# Nanobody design against an RTX toxin-activating lysine-acyltransferase

The target was an RTX toxin-activating lysine-acyltransferase from Roseobacteraceae.

Target sequence: MNLTAETSDPRRDPDAYDRNLGRLALLGATTATFGRHRLDHAVSILHGALMTGQFRIYLDEAGRPAGALIWAMLSEEMAETYLETGRLPDVAAWTSGPDLWLLSIIAQGPVVKQVVQDAFGPLFRAHERAFVLRPSKRGDRRVVAFTRDGVKVVRRLPPVRE

Starting nanobody, numbered sequentially along the chain: QVQLVESGGGLVQAGGTLKLSCAASGSILDFNVLAWYRQAPGKQRELVASINNLDYTVYADSVKGRFTISKDNAENTLYLRMNSLKPEDTAVYYCKATLVENGETIFYWGQGTQVTVSS

Folding the sequences together gives this model.
């Protein structure tokens, strides 16, 4: 299955926010990892992405949403807040600084690889590195940096208490 | 390249009002987020207020109810109306524009305008 990345400009389409919220919510509810969020948390992630434009929707050959990628540009302060609480406090945090954080890949099966290939290929070509917070089965977490030179664990963290 | 030029700063007594302007060299409709930041002496730059391309706003707790961010798309200008000013609002105020395009996020900053609030 070949995916096509969708581009949209919420400013040029006044209904785009509500439409994309619905599309992302439905897609997220049918994926195992994203669908486990409480509704308020899932909506806060989608809201931040949509308000800042820091998302990409991938369409299947029939033009239906099949995957999504959500990111933020964080300051060190906002990255620390994200690591401590598991959340960003408001929409302004999503464009707070220069560090690229991949917050969510909403995809299953072979779609995951295509989203990852886009993220670590053409989509973020201008960035030297991207940070990802990876959970483990036991609830501890790792911050992983993806660079042109490879993948490196840069921090290890306990589970979020909340 | 986008240029942002702030104006409207100055010296004002506590309880006073100022209106800051940030004129953009191009259309502000192209930006995903517009914001005001401030930096007081010896402190890190902090967010004051932001407005996105759907007119949703965020305010720092310290300015809620006193400051209002707004924009004029026809004049390509971002505003900050500051009421009930306090000495702790003394800072250099910076305009920031954020463009998100094809995975690239670009920040544009103004040079800043000084606001000084005397007791």
């Amino acid at each position: 299955m070949n995916l096509t990345a969708e581009t949209s400009d919420p400013r040029r389409d006044p209904d785009a926010y509500d439409r994309n919220l619905g599309r992302l919510a439905l897609l997220g509810a049918t994926t195992a990892t994203f669908g486990r969020h409480r509704l308020d948390h899932a909506v806060s992630i989608l809201h931040g992405a949509l308000m800042t434009g820091q998302f990409r929707i991938y369409l299947d050959e029939a033009g239906r949403p099949a995957g999504a990628l959500i990111w933020a540009m964080l300051s060190e302060e906002m990255a620390e807040t994200y690591l401590e609480t598991g959340r960003l406090p408001d929409v302004a945090a999503w464009t707070s600084g220069p560090d690229l954080w991949l917050l969510s890949i909403i995809a299953q099966g072979p779609v995951v690889k295509q989203v990852v290939q886009d993220a670590f290929g053409p989509l973020f070509r201008a960035h030297e590195r991207a940070f990802v917070l990876r959970p483990s089965k036991r609830g501890d977490r790792r911050v992983v940096a993806f660079t042109r030179d490879g993948v490196k664990v840069v921090r290890r963290l306990p589970p979020v208490r909340e | 390249q986008v240029q942002l030029v702030e104006s409207g700063g100055g010296l004002v007594q506590a309880g006073g009002t100022l209106k800051l302007s940030c004129a953009a060299s191009g259309s502000i409709l192209d930006f995903n987020v517009l914001a005001w930041y401030r930096q007081a002496p010896g402190k890190q730059r902090e967010l004051v207020a932001s407005i996105n391309n759907l007119d949703y706003t965020v305010y720092a707790d310290s300015v809620k109810g006193r400051f209002t961010i707004s924009k004029d798309n026809a004049e390509n200008t971002l505003y900050l109306r500051m009421n009930s000013l306090k000495p702790e609002d003394t800072a250099v105020y910076y305009c920031k524009a954020t463009l998100v395009e094809n995975g690239e996020t670009i920040f544009y900053w103004g040079q800043g305008t000084q606001v000084t609030v005397s007791s």

The structures and outcomes below are model predictions, and none has been checked by experiment.

Round 1. For binding to the target, Phe107→Gln was predicted to be very harmful. In the starting binder, this CDR3 ring rested against Thr95 and Gly97 in a target loop. With glutamine, no reliable binding arrangement emerged. A flexible, polar amide was probably a poor substitute for a broad nonpolar face, and the starting design remained the parent sequence.

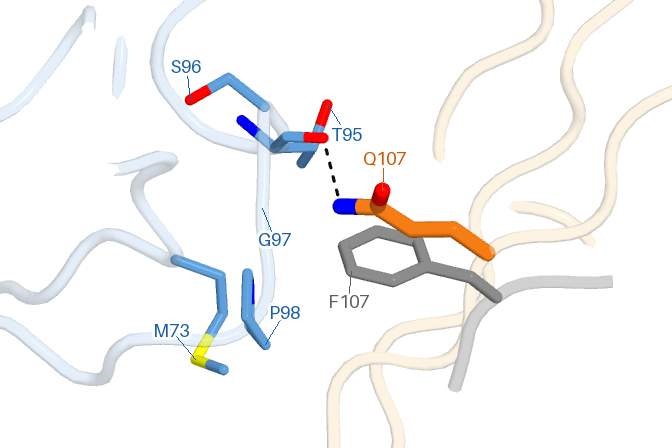
Phe107→Gln near target Thr95 and Gly97, with the old side chain gray, the new one orange and target residues blue. Each close-up shows one of several predicted models, with close polar atoms joined by dashes; only those that persist from model to model count as bonds in the text.

Round 2. With Leu54→Tyr, the complex was expected to form more readily. This CDR2 position lay against the target's helical residues Tyr17 and Met51 both before and after the change. Since the partners stayed the same, the gain may have come from a closer fit, as aromatic rings pair well with methionine and with other rings. This variant became the parent sequence.

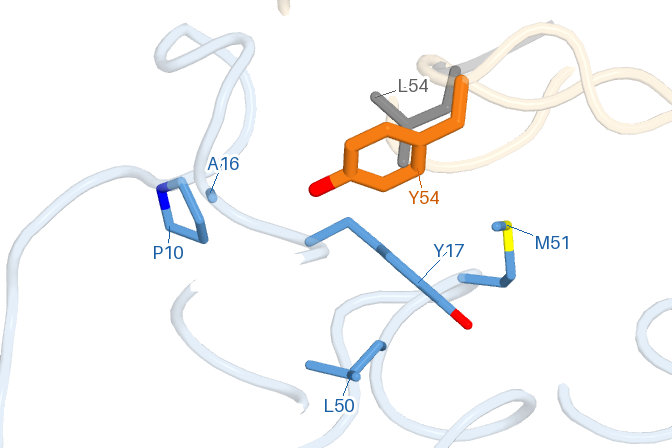
Leu54→Tyr beside target Pro10, Tyr17 and Met51.

Round 3. Carrying Phe31→Leu, the binder formed a modelled interaction that roughly matched that of the parent sequence. Either side chain at this CDR1 position only grazed target Arg11, so the ring apparently contributed little to the interface. The change was not kept.

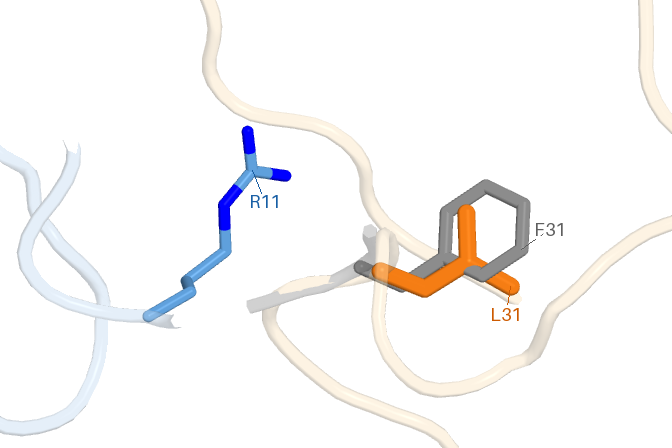
Phe31→Leu near target Arg11.

Round 4. The binder was altered by Leu29→Gln and Val33→Leu in CDR1 and Tyr56→Leu in CDR2. Its predicted grip was greatly loosened. Binder Tyr56 had covered target His47, Met51 and Val91, whereas leucine met Tyr17 and Met51. Gln29 lost a faint contact with target Arg11, and Leu33 only brushed the surface. Despite some new packing elsewhere, binder Asn52 and Tyr54 lost a hydrogen bond and a packing contact, respectively, with target Met51. The interface seemed to have shifted, though no single change could be blamed.

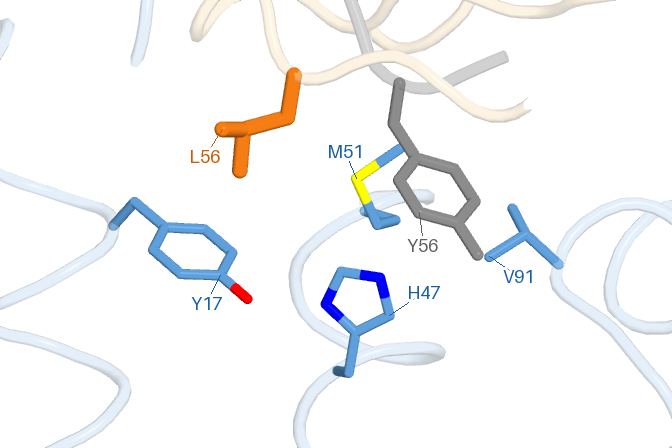
Tyr56→Leu among target Tyr17, His47, Met51 and Val91.

Round 5. Per the model, Leu29→Ser, Phe31→Leu and Val58→Glu together probably impaired recognition of the target. The first two sat at the margin, where Ser29 still grazed target Arg11 and Leu31 made no lasting contact. In CDR2, Val58 had lain against target Ala92, while glutamate packed against Val91 and hydrogen-bonded to its backbone. Binder Tyr54 and Tyr56 lost contact with target Met51 and His47, respectively, which may have outweighed the new contacts.

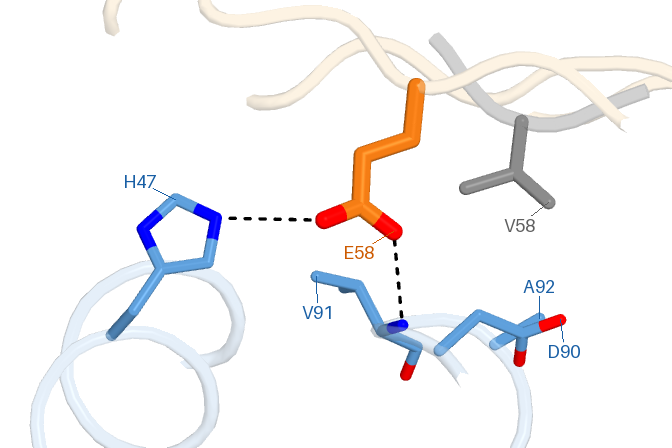
Val58→Glu near target Asp90, Val91 and Ala92.

Round 6. Against the target, the variant with Asn32→Gln, Tyr56→Gly and Lys96→Tyr performed far worse in prediction than the parent sequence, and its placement was uncertain. Binder Asn32 in CDR1 and Lys96 in CDR3 had hydrogen-bonded to the backbone of target Thr52 and Thr95, respectively. Such bonds depend on reach and angle, which both replacements would alter. Glycine also removed the ring that had covered target His47, Met51 and Val91. Any of these could have mattered.

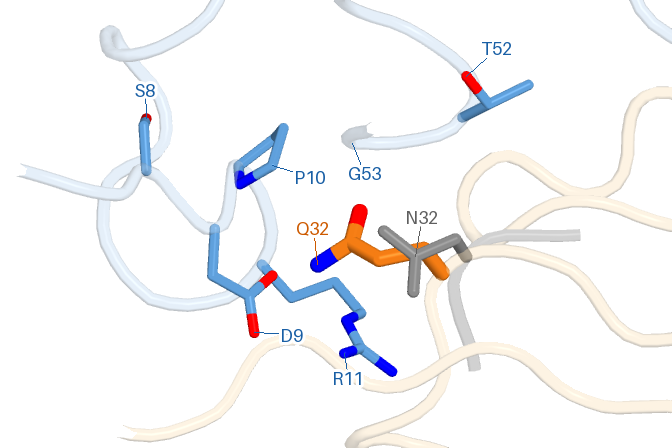
Asn32→Gln near target Arg11, Thr52 and Gly53.

Round 7. Val58→Glu on its own was computed to be harmful to binding. In place of valine's packing against target Ala92, glutamate hydrogen-bonded to the backbone of Val91 and Ala92, but it also came close to target Asp90. Repulsion between the two carboxylates plausibly cost more than the bonds returned, and may have contributed in round 5 as well. A new hydrogen bond has to be judged together with the charges around it.

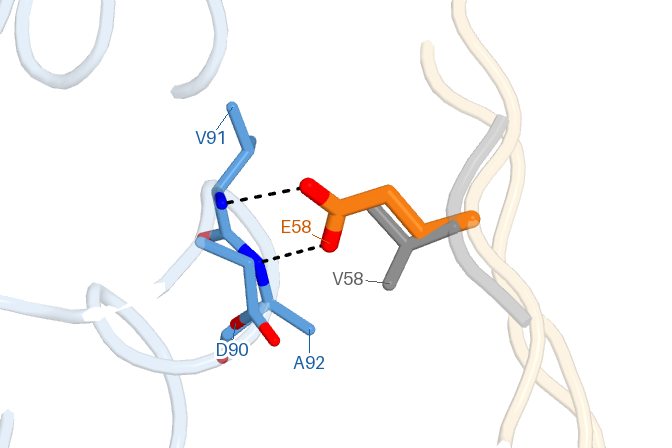
Val58→Glu beside target Asp90, Val91 and Ala92.

Round 8. After Val33→Asn, the complex was expected to form much less readily. Valine had only lightly touched target Thr52 and Thr95, and asparagine held no stable contact. Binder Asn32 also stopped packing against target Thr52, and binder Tyr56 left His47. The effect was large for so little direct contact, suggesting that this small nonpolar residue helped position the binding loops.

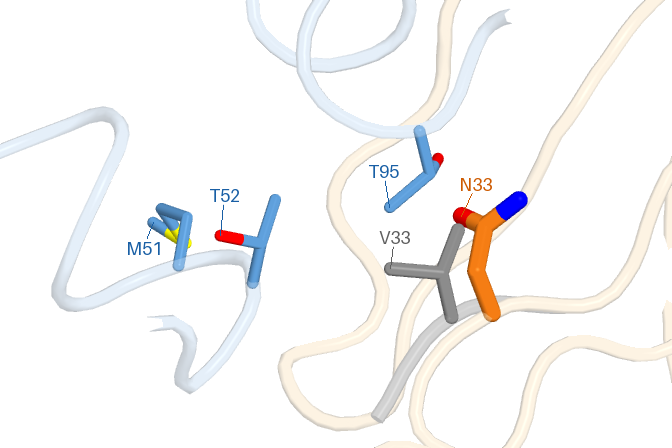
Val33→Asn near target Met51, Thr52 and Thr95.

Round 9. Carrying Tyr54→Trp, Gly103→Phe and Thr105→Tyr, the binder formed a far weaker predicted interaction than the parent sequence, with no dependable placement. Tyr54 had fitted against target Tyr17 and Met51. In CDR3, Gly103 had skimmed target Trp71, Leu123 and Phe124, while Thr105 had hydrogen-bonded to Gln54 and packed against Met73. All three replacements added bulk, so crowding was a plausible cause, but their effects could not be separated.

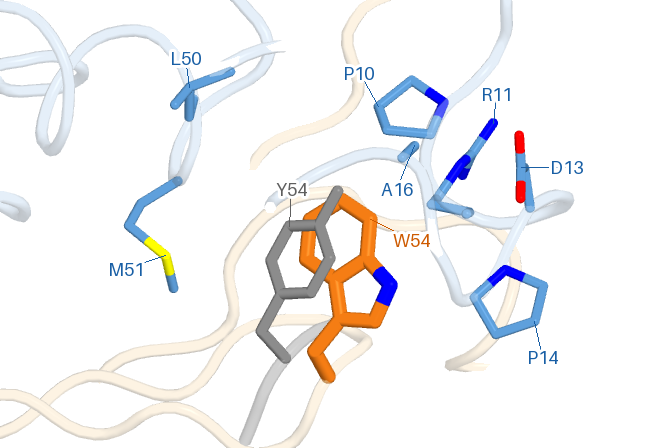
Tyr54→Trp near target Pro10, Ala16, Leu50 and Met51.

Round 10. The binder was altered by Thr98→Val in CDR3. Its modelled grip was kept about as it was. Valine has nearly the shape of threonine, with a methyl replacing the hydroxyl, and both packed against target Thr95. The hydroxyl thus appeared dispensable. The parent sequence retained threonine.

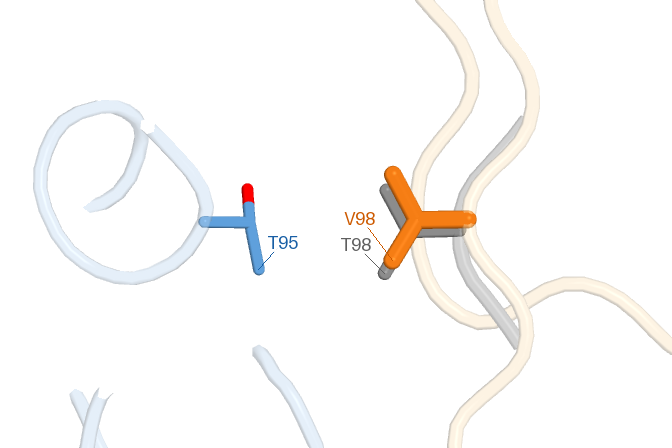
Thr98→Val beside target Thr95.

Round 11. Per the model, Tyr54→Ile, Thr98→Leu and Phe107→Leu together probably impaired recognition severely, leaving no convincing complex. They removed the binder's rings from target Tyr17 and Met51 and from the Thr95–Gly97 loop, and put a longer side chain at the other contact with Thr95. All three new residues were nonpolar, which suggested that shape mattered as well as hydrophobicity somewhere among these sites.

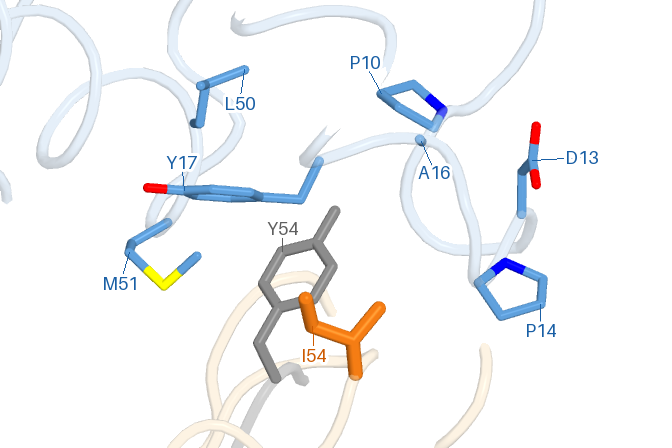
Tyr54→Ile near target Pro10, Tyr17 and Met51.

Round 12. Against the target, the variant with Phe31→Leu, Asn52→Thr and Thr98→Val performed far better in prediction than the parent sequence. In CDR2, Asn52 had hydrogen-bonded to the backbone of target Met51, whereas threonine packed against that residue, perhaps because its methyl group suited the nonpolar surface. Leu31 made no lasting contact, and Val98 stayed against target Thr95. Those two changes had each been neutral alone, making Asn52→Thr the likeliest contributor, although it was never tried separately. All three entered the new parent sequence.

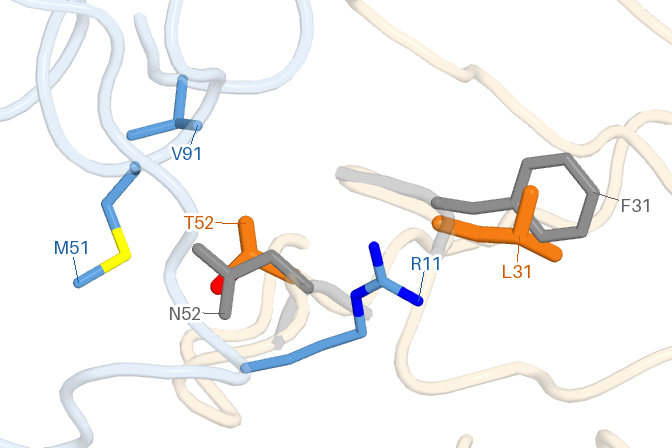
Asn52→Thr and Phe31→Leu, with target Arg11, Met51 and Val91.

Round 13. For binding, the combination of Asp30→Asn, Asn32→Glu and Tyr54→Asn was predicted to be very harmful, and no trustworthy arrangement was found. Binder Asp30 had only grazed target Arg11, but Asn32 had hydrogen-bonded to the backbone of target Thr52, and Tyr54 had covered Pro10, Tyr17 and Met51. Glutamate lacks asparagine's hydrogen-bond donor, and asparagine offers little of tyrosine's surface, so either of the latter two changes could have been responsible.

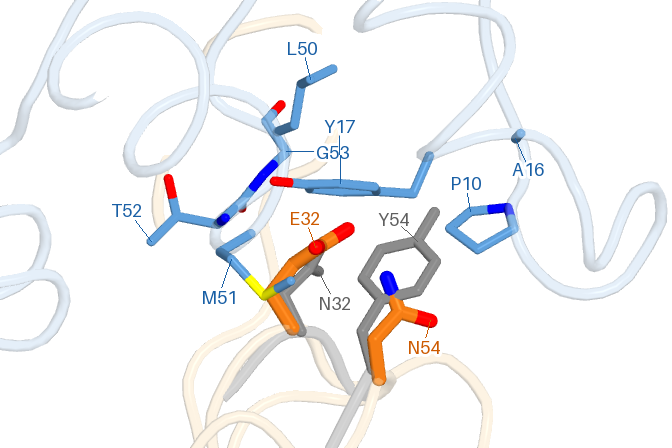
Tyr54→Asn and Asn32→Glu, overlaid on the parent sequence's pose near target Pro10, Tyr17, Met51 and Thr52.

Round 14. With Leu29→Ser, Asn53→Ser and Asn102→Asp, the complex was expected to form about as readily as before. These positions, one in each CDR, made only glancing contacts before and after. Both serines brushed target Arg11, and Asp102 brushed target Arg56 without forming a salt bridge. The rim of the interface seemed tolerant, and the parent sequence stayed unchanged.

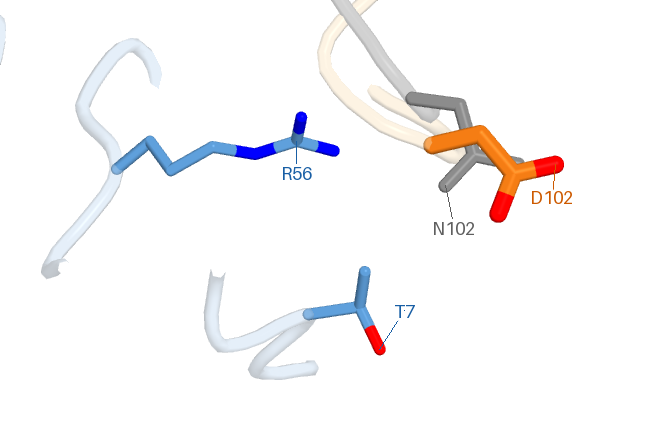
Asn102→Asp near target Thr7 and Arg56.

Round 15. Carrying Val33→Tyr, the binder formed a much weaker modelled interaction than the parent sequence. Valine had lightly touched target Thr52 and Thr95, while tyrosine reached Ala92. Binder Asp30 even gained a salt bridge to target Arg12, and binder Asn32 a hydrogen bond to Arg11. These added contacts did not explain the decline. Taken with rounds 4 and 8, it suggested that valine's compact, nonpolar shape helped seat CDR1.

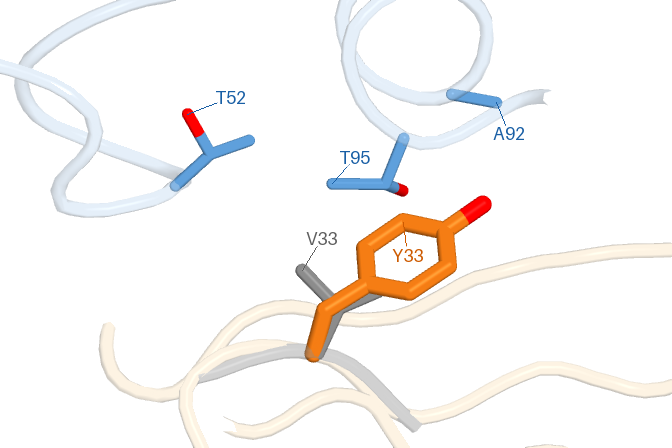
Val33→Tyr near target Thr52, Ala92 and Thr95.

Round 16. The binder was altered by Lys96→Gly, Val98→Ile and Phe107→Ile. Its predicted grip was sharply loosened, and it had no well-defined position on the target. All three original CDR3 residues had engaged target Thr95, the lysine through a hydrogen bond to its backbone and the others by packing. Losing the amine and the ring together probably undermined the hold on this loop, though the individual costs were unknown.

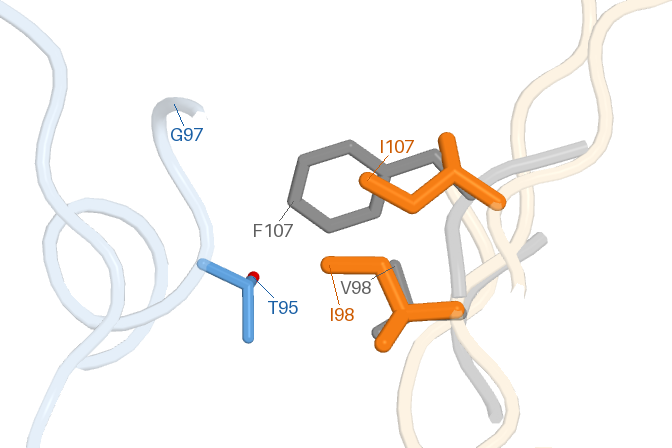
Phe107→Ile and Val98→Ile, overlaid on the parent sequence's pose beside target Thr95 and Gly97.

Round 17. Per the model, Lys96→Ile probably impaired recognition of the target. Isoleucine could not replace lysine's hydrogen bond to the backbone of target Thr95 and made no persistent contact. Binder Phe107 also lost its packing against target Gly97, suggesting that lysine helped hold CDR3 against this loop. The change was discarded.

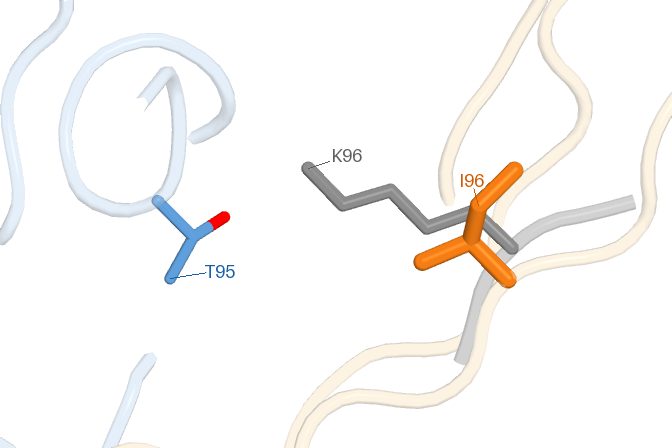
Lys96→Ile near target Thr95.

The best design overall came from round 12 and carried Phe31→Leu, Asn52→Thr, Leu54→Tyr and Thr98→Val. It was predicted to bind far better than the starting nanobody, with a confidently modelled interface.

Final sequence: QVQLVESGGGLVQAGGTLKLSCAASGSILDLNVLAWYRQAPGKQRELVASITNYDYTVYADSVKGRFTISKDNAENTLYLRMNSLKPEDTAVYYCKAVLVENGETIFYWGQGTQVTVSS

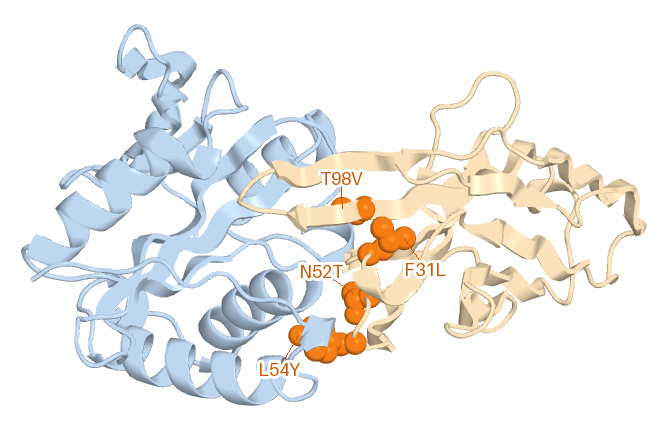
The final complex, with the target pale blue, the binder pale orange and side chains that differ from the start shown as orange spheres.

Around target Met51, the predictions favored close packing by CDR2: threonine at binder position 52, Tyr54 against target Pro10, Tyr17 and Met51, and Tyr56 against target His47, Met51 and Val91. At the target's Thr95–Gly97 loop, they favored Lys96 as a hydrogen-bond donor, a small branched threonine or valine at 98, and the ring of Phe107. Binder Asn32 and Thr105 supplied hydrogen bonds to target Thr52 and Gln54, and binder Val100 packed against Gln54, though none of these three was varied alone.

Binder positions 29, 31, 53 and 102 appeared to tolerate the modest changes of rounds 3 and 14. The predictions argued against a negative charge at 58 beside target Asp90, a polar or bulky replacement for Val33, and giving up the amine of Lys96 or the ring of Phe107.